# Side-chain replacements in a minibinder against a Xanthocytophaga protein

The target was a response regulatory domain-containing protein from Xanthocytophaga.

Target sequence: MNLLLSLRIGALIPQYYQNSTLDLIRKEAKDLIIYDCDNHSDSIIISYAADLLEKSAKAAIIIEMEQEQEVAFPLGQLRLLFTKLIQHTTKILVFTVGTHPAANHILQALPATIQFHNLDNPKQVKQILSFLDRINEQ

Starting minibinder sequence: SEADRIWYGNKIFRRVARYRLEPGLSVAEAVARMREPREIFTPYLSDADIDAFLDEYERHAGA

Modelled complex:
Amino acid sequence: MNLLLSLRIGALIPQYYQNSTLDLIRKEAKDLIIYDCDNHSDSIIISYAADLLEKSAKAAIIIEMEQEQEVAFPLGQLRLLFTKLIQHTTKILVFTVGTHPAANHILQALPATIQFHNLDNPKQVKQILSFLDRINEQ
Amino acid sequence: SEADRIWYGNKIFRRVARYRLEPGLSVAEAVARMREPREIFTPYLSDADIDAFLDEYERHAGA
Repeated sequence: MNLLLSLRIGALIPQYYQNSTLDLIRKEAKDLIIYDCDNHSDSIIISYAADLLEKSAKAAIIIEMEQEQEVAFPLGQLRLLFTKLIQHTTKILVFTVGTHPAANHILQALPATIQFHNLDNPKQVKQILSFLDRINEQ
Repeated sequence: SEADRIWYGNKIFRRVARYRLEPGLSVAEAVARMREPREIFTPYLSDADIDAFLDEYERHAGA
């Protein structure tokens, strides 16, 4: 299966928060497996994400890094998922928004990442979906 | 669909995890809070799917 995995590093968000970009992607690709987690997610949420990544044929990884105040937001349990990304470099493409010192250090171990200014642009959504559709070209 | 199942299962996990941030709330108590107010999920998930995600969460948290 193809996976879209959304990772967020930032402040704790409200329980009922809706990610409008993920909603749009889901409307455009109804059979796409979409999962999200963040730096506040517990080990159960992170473990499920790692299992999805392991089972996936192709995975687009979105990493949204909220602008830091005086102290960088902690990575929390996401650190374990980042080690998984390094183990699956041949099947993933990482798309980043923002920067984070600890995350950037880990991302430098990946062969390629694509940095976006934001995710509000439909062209960026199409670029993500274009990568995921390449599984069907074989 | 599998996509719908994973999408809404992720939301179930995140909601239970948020209840666990409350001081003194056990995993069993957090899971129990999700077993009753399932109206927001039942148009999209069967009761069996909801219970399966809650059981999985509780099993992993007990490990």

All structures and effects on binding described here were computed from models of the complex, not measured.

## 1. Positions 5 and 18

The first variant put valine in place of Arg5, which grazed the target's Tyr48, and glutamate in place of Arg18, which lay against target Leu12, Pro14 and Gln15 and hydrogen-bonded to the Ile13 backbone.

It came out about level with the starting design, which was kept. Val5 made no lasting contact, and Glu18 touched only target Gln15, suggesting that neither arginine was essential.

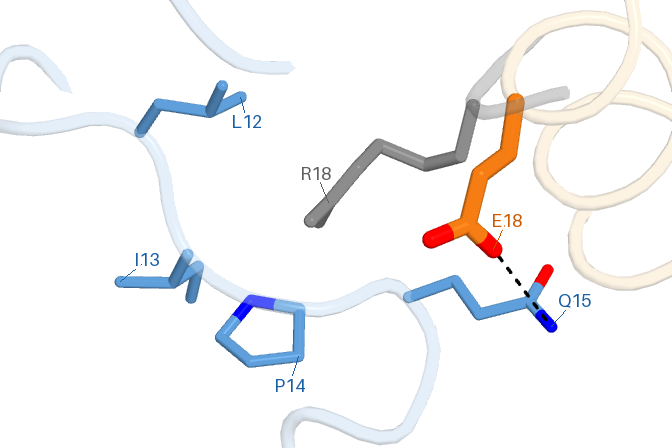
Glutamate in place of Arg18 near target Leu12 to Gln15, with the old side chain gray, the new one orange and target residues blue. Only one of the repeated predictions is pictured each time, with dashes for its possible hydrogen bonds; the text counts only contacts that most of the models share.

## 2. Positions 18 and 21

Phenylalanine went in place of Arg18, beside the same target loop, and lysine in place of Leu21, which only brushed target Leu12.

The prediction hardly changed, and neither replacement was adopted. Phe18 rested on target Pro14 and Gln15, and Lys21 on Leu12. The backbone hydrogen bond from Arg18 again appeared dispensable.

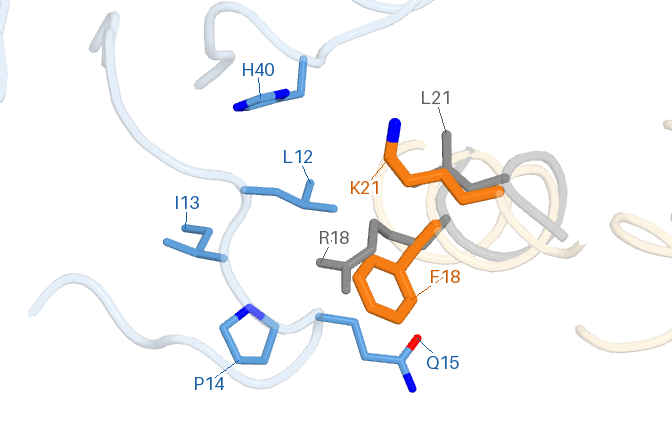
Phenylalanine in place of Arg18 and lysine in place of Leu21, with target Leu12 to Gln15 and His40.

## 3. Positions 10 and 61

This variant had glutamate in place of Asn10 and valine in place of Ala61. Asn10, in the binder's first helix, had touched target Tyr35 and Asp36 and hydrogen-bonded to the Asp36 backbone. Ala61, in the third helix, had touched target Ile44.

The pair was far inferior by the score and was dropped. The binder could not be placed reliably on the target. A longer, negative side chain beside target Asp36 was a plausible cause, though the valine may have contributed.

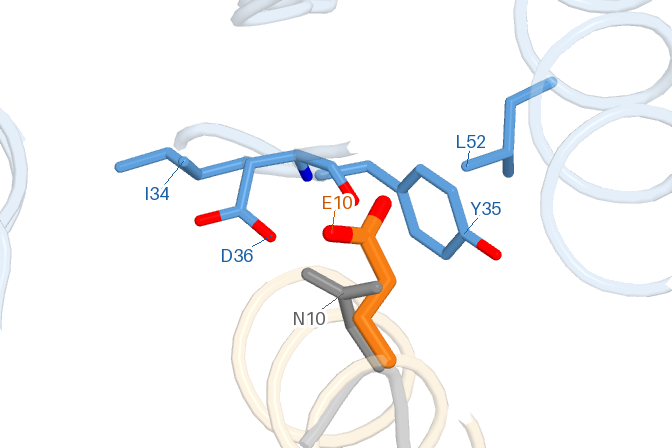
Glutamate in place of Asn10, overlaid on the earlier design's pose, with target Ile34, Tyr35, Asp36 and Leu52.

## 4. Positions 4 and 57

Next came tryptophan in place of Asp4, which formed a salt bridge with target Arg26, and leucine in place of Tyr57, which lay against target Asp42 and Ile44 and hydrogen-bonded to Asp42.

This variant fell far behind in the prediction, so the starting design stayed. No dependable arrangement of the complex emerged. Tryptophan has no charge and leucine no hydroxyl, so the loss of either polar interaction could have been responsible.

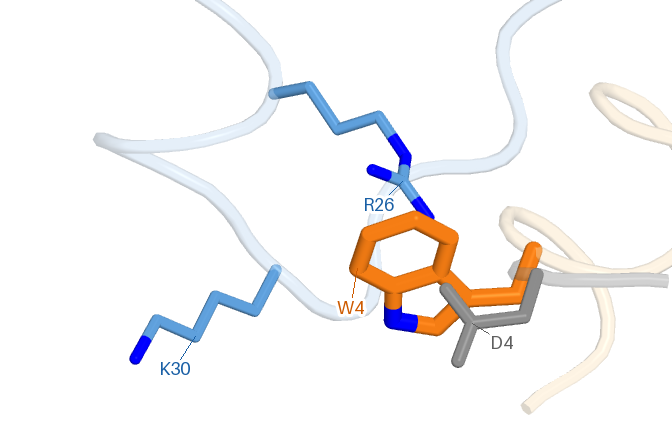
Tryptophan in place of Asp4, overlaid on the earlier design's pose, with target Arg26 and Lys30.

## 5. Position 61

The only replacement here was glutamate in place of Ala61, whose methyl group sat beside target Ile44.

It came out ahead in the prediction and became the best design so far. Glu61 lay against target Ser43 and Ile44 and hydrogen-bonded to the backbone of both. Binder Phe13 and Glu56 also gained contact with Ile44, although Glu56 left target Tyr48.

Ser43 and Ile44 begin a target helix. Backbone NH groups in a helix's first turn lack their usual partners, and a carboxylate can cap them. That benefit probably outweighed repulsion from nearby target Asp42.

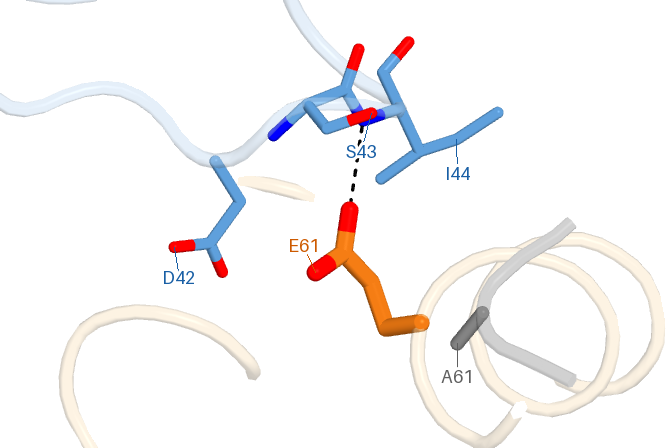
Glutamate in place of Ala61, with target Asp42, Ser43 and Ile44.

## 6. Positions 15 and 16

Proline went in place of Arg15, which at this stage touched target Tyr16, and leucine in place of Val16, which had no consistent partner.

By the score this variant was inferior, and it was set aside. Pro15 met target Tyr17 and Leu16 grazed Asp42, while binder Glu2 and Phe53 lost their contacts with target Ile33 and Tyr48. Proline cannot donate a helical hydrogen bond, so it may have strained the first helix, despite a few contacts gained elsewhere along it.

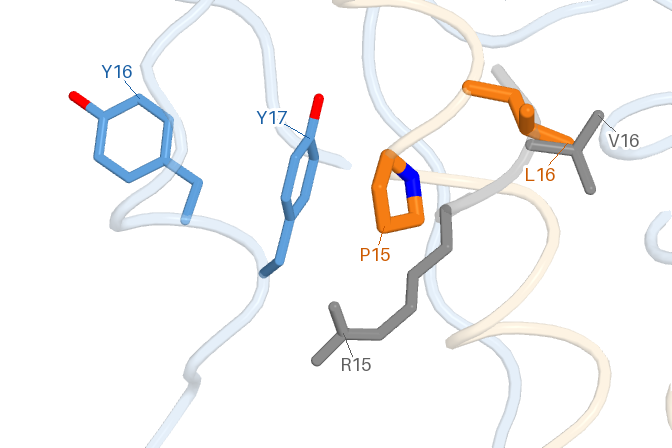
Proline in place of Arg15 and leucine in place of Val16, with target Tyr16 and Tyr17.

## 7. Positions 10 and 19

Phenylalanine in place of Asn10, the residue bonded to the backbone of target Asp36, was combined with alanine in place of Tyr19, which had no stable target contact.

The variant finished far behind the best design so far and was discarded. Its position on the target was uncertain. Phenylalanine cannot reproduce an amide's hydrogen bonding, although removing Tyr19 might also have disturbed the binder's own fold.

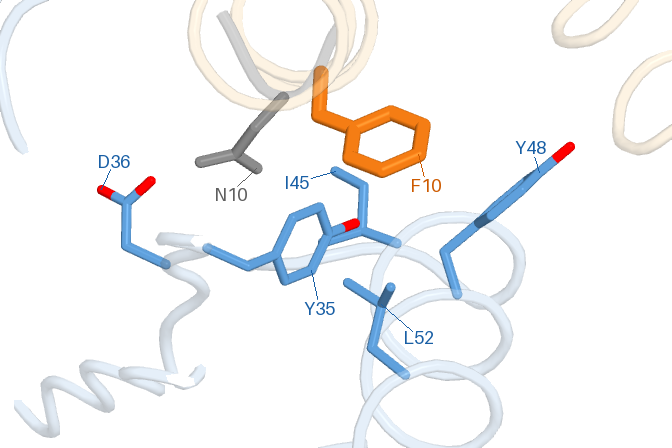
Phenylalanine in place of Asn10, with target Tyr35, Asp36, Ile45, Tyr48 and Leu52.

## 8. Positions 7 and 10

This variant carried asparagine in place of Trp7, which lay against target Leu22, Arg26 and Ile34, and isoleucine in place of Asn10, the neighbor of target Tyr35 and Asp36.

It proved far inferior by the score and was not kept. The model gave no trustworthy placement, as with both earlier variants lacking Asn10. That pattern pointed to the asparagine, but it was never replaced alone, and here a large aromatic surface disappeared too.

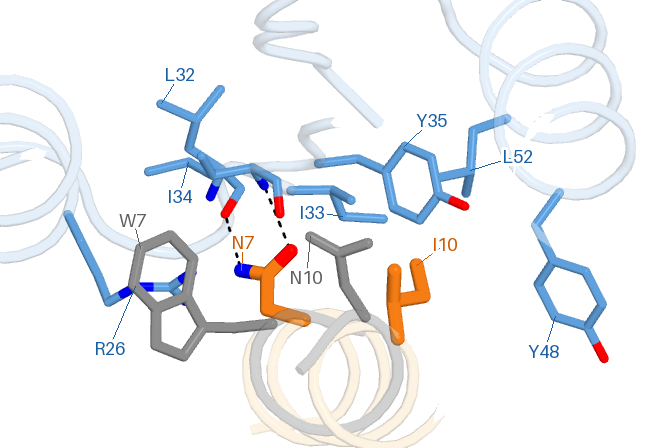
Asparagine in place of Trp7 and isoleucine in place of Asn10, with target residues including Arg26, Ile34 and Tyr35.

## 9. Positions 17 and 61

Histidine went in place of Ala17, which lightly touched target Asp42 and Ile45, and valine in place of Glu61, which bonded to the backbone of target Ser43 and Ile44.

The prediction put this variant far behind, and both replacements were dropped. His17 hydrogen-bonded to target Asp42 and the His40 backbone and touched Ser41 and Ile45, whereas Val61 had no lasting partner. Losing the helix cap probably cost more than those contacts supplied, though histidine's bulk may also have been unfavorable.

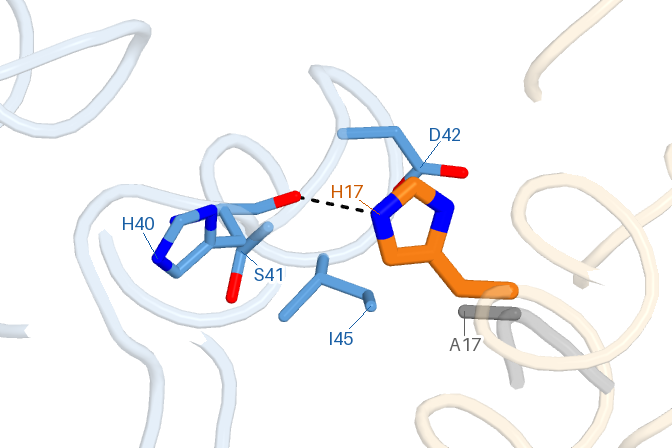
Histidine in place of Ala17, with target His40, Ser41, Asp42 and Ile45.

## 10. Positions 13 and 39

Tryptophan in place of Phe13 came with serine in place of Glu39. Phe13 had rested on target Ile44, Ile45 and Tyr48, while Glu39, in the second helix, had no regular target contact.

Superior by the score, this variant became the best design so far. Trp13 met the same three residues, and Ser39 stayed out of the interface. Elsewhere, gains such as binder Tyr8 on target Arg26 accompanied losses such as binder Phe53 on target Tyr48. The larger ring may have covered the hydrophobic patch more fully, but its effect was not separated from the serine's.

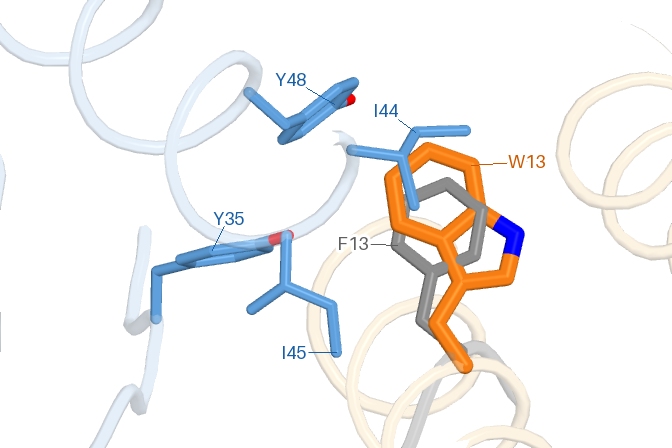
Tryptophan in place of Phe13, with target Tyr35, Ile44, Ile45 and Tyr48.

## 11. Positions 17 and 37

Serine went in place of Ala17, which skimmed target Asp42 and Ile45, and asparagine in place of Pro37, a second-helix residue with no consistent target partner.

The pair came out ahead in the prediction, and both were carried forward. Ser17 hydrogen-bonded to target Asp42, while Asn37 made no lasting contact. A hydroxyl plausibly suited this spot by engaging the carboxylate with little added bulk. Removing a proline from a helix could also have helped.

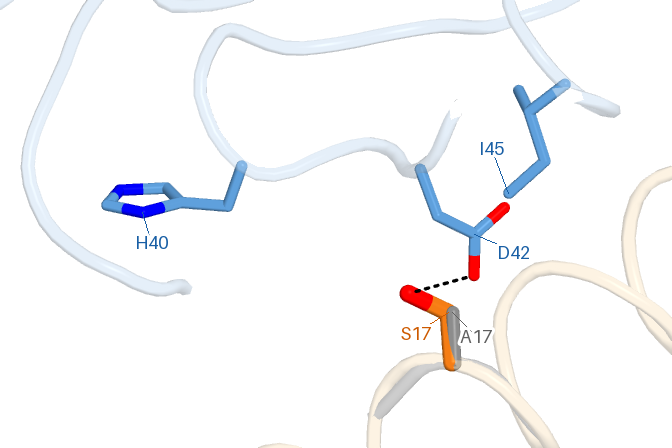
Serine in place of Ala17, with target His40, Asp42 and Ile45.

## 12. Positions 8 and 11

This variant had histidine in place of Tyr8, which leaned on target Arg26, and arginine in place of Lys11, which had no stable contact.

It roughly tied with the best design so far, which was retained. His8 hydrogen-bonded to target Arg26, and Arg11 formed a salt bridge with Asp36. Surface polar pairs compete with water, which may explain why the new bonds brought no clear gain.

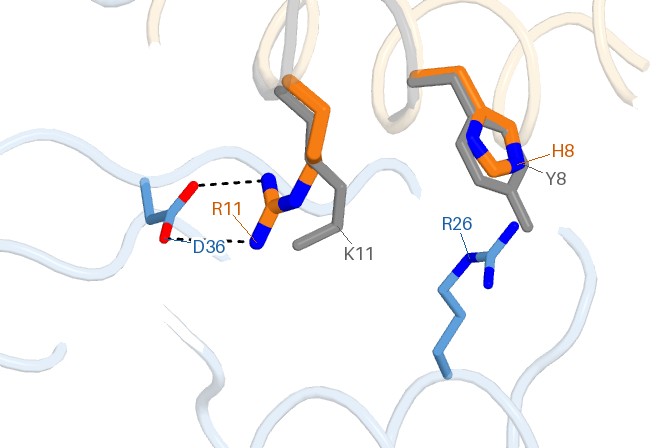
Arginine in place of Lys11 and histidine in place of Tyr8, with target Arg26 and Asp36.

## 13. Positions 3 and 4

Serine in place of Ala3, which touched target Asp31, was paired with isoleucine in place of Asp4, the salt-bridge partner of target Arg26.

The result was far inferior by the score and was rejected. Neither new residue held a target contact, and the binder shifted on the target. Both variants lacking Asp4 had now fallen far behind, suggesting that its salt bridge anchored this end of the helix, although each carried a second replacement.

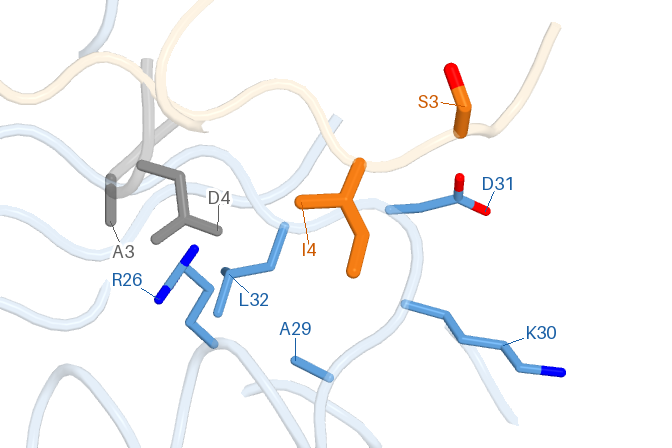
Serine in place of Ala3 and isoleucine in place of Asp4, with the old binder overlaid on the new pose near target Arg26 and Ala29 to Leu32.

## 14. Positions 7 and 14

Phenylalanine went in place of Trp7, which covered target Leu22, Arg26 and Ile34, and glutamate in place of Arg14, which bonded to the target's Asp36 backbone and formed a salt bridge with Asp38.

The prediction was essentially unchanged, and the variant was not adopted. Phe7 kept contact with target Arg26 and Ile34, so a smaller ring seemed adequate. Glu14 sat near the like-charged target Asp36, but binder Lys11 gained a salt bridge to that aspartate, perhaps compensating.

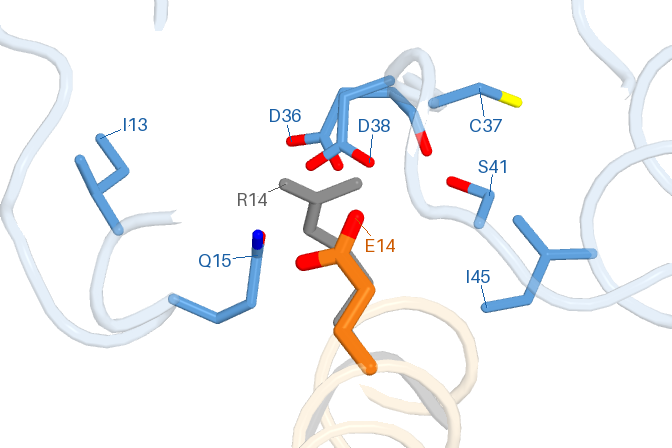
Glutamate in place of Arg14, with target residues including Asp36, Cys37 and Asp38.

## 15. Positions 6 and 21

Here valine stood in place of Ile6, which nestled against target Ile33, Tyr48 and Leu52, and proline in place of Leu21, which touched target Leu12.

This variant came out behind in the prediction and was dropped. Val6 met target Ile33, Tyr35 and Tyr48 but did not reach Leu52, and Pro21 lost Leu12. Reduced hydrophobic reach, a helix disturbed by proline, or both could account for the decline.

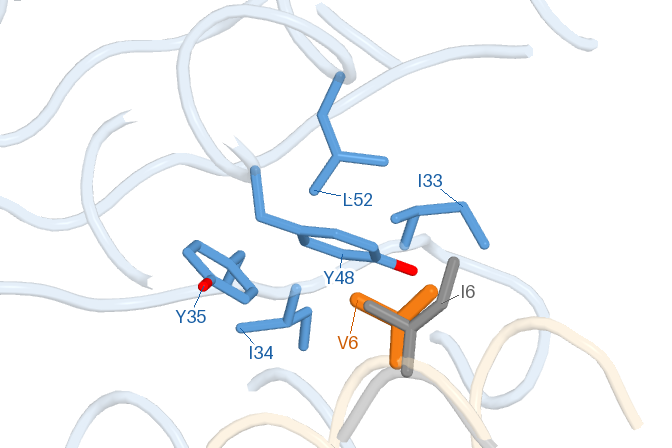
Valine in place of Ile6, with target Ile33, Ile34, Tyr35, Tyr48 and Leu52.

## 16. Positions 1 and 21

Lysine went in place of Ser1, which had no regular target partner, and histidine in place of Leu21, the neighbor of target Leu12.

The variant was about equal by the score, so the best design so far stood. Lys1 made no lasting contact, and His21 still touched target Leu12. That contact appeared to tolerate quite different side chains.

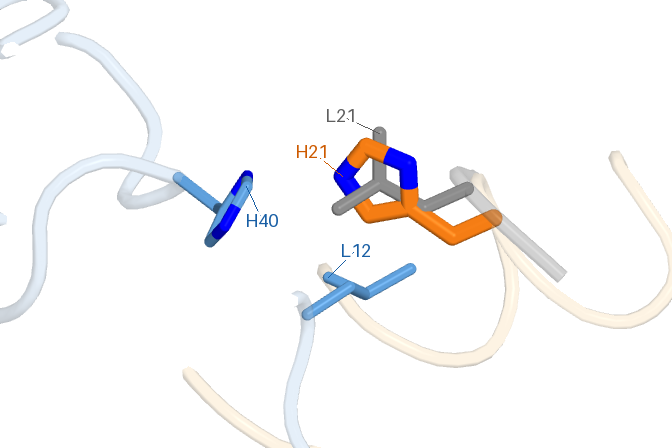
Histidine in place of Leu21, with target Leu12 and His40.

## The final design

The best design overall was variant 11: SEADRIWYGNKIWRRVSRYRLEPGLSVAEAVARMRENRSIFTPYLSDADIDAFLDEYERHEGA

It carried tryptophan in place of Phe13, serine in place of Ala17, asparagine in place of Pro37, serine in place of Glu39 and glutamate in place of Ala61. It came out far ahead of the starting design, with a confidently predicted interface.

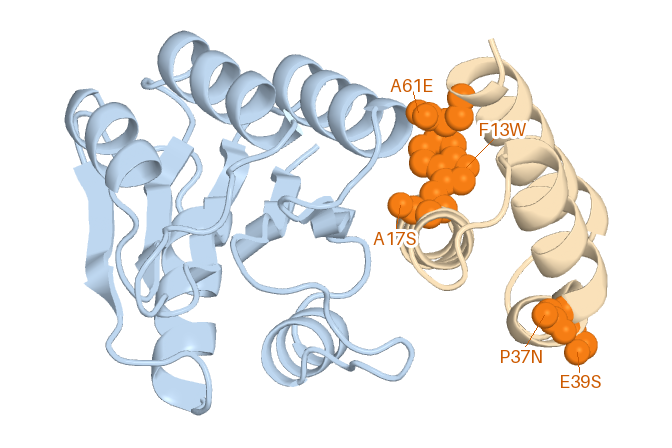
The whole final complex, with the target pale blue, the binder pale orange and side chains that differ from the start as orange spheres.

## What the predictions favored for this target

At the target helix bearing Ile44, Ile45 and Tyr48, the predictions favored a large aromatic residue at binder position 13 and a capping glutamate at 61, the only replacement shown to help on its own. The adjacent target Asp42 was met by hydroxyls from binder Ser17 and Tyr57 and the positive charge of Arg20.

Along the target strand from Ile33 to Asp36, the favored designs kept a hydrophobic isoleucine at binder position 6, an aromatic ring at 7 and a backbone-bonding asparagine at 10. An aspartate at 4 paired with target Arg26. Binder positions 5, 8, 11, 14, 18 and 21 were more tolerant, and extra polar bonds did not guarantee better predicted binding.

The changes to avoid, all inferred from paired replacements, were giving up binder Asp4, Asn10 or possibly Tyr57, losing the ring at 7, putting valine at 61, and introducing proline into the first helix.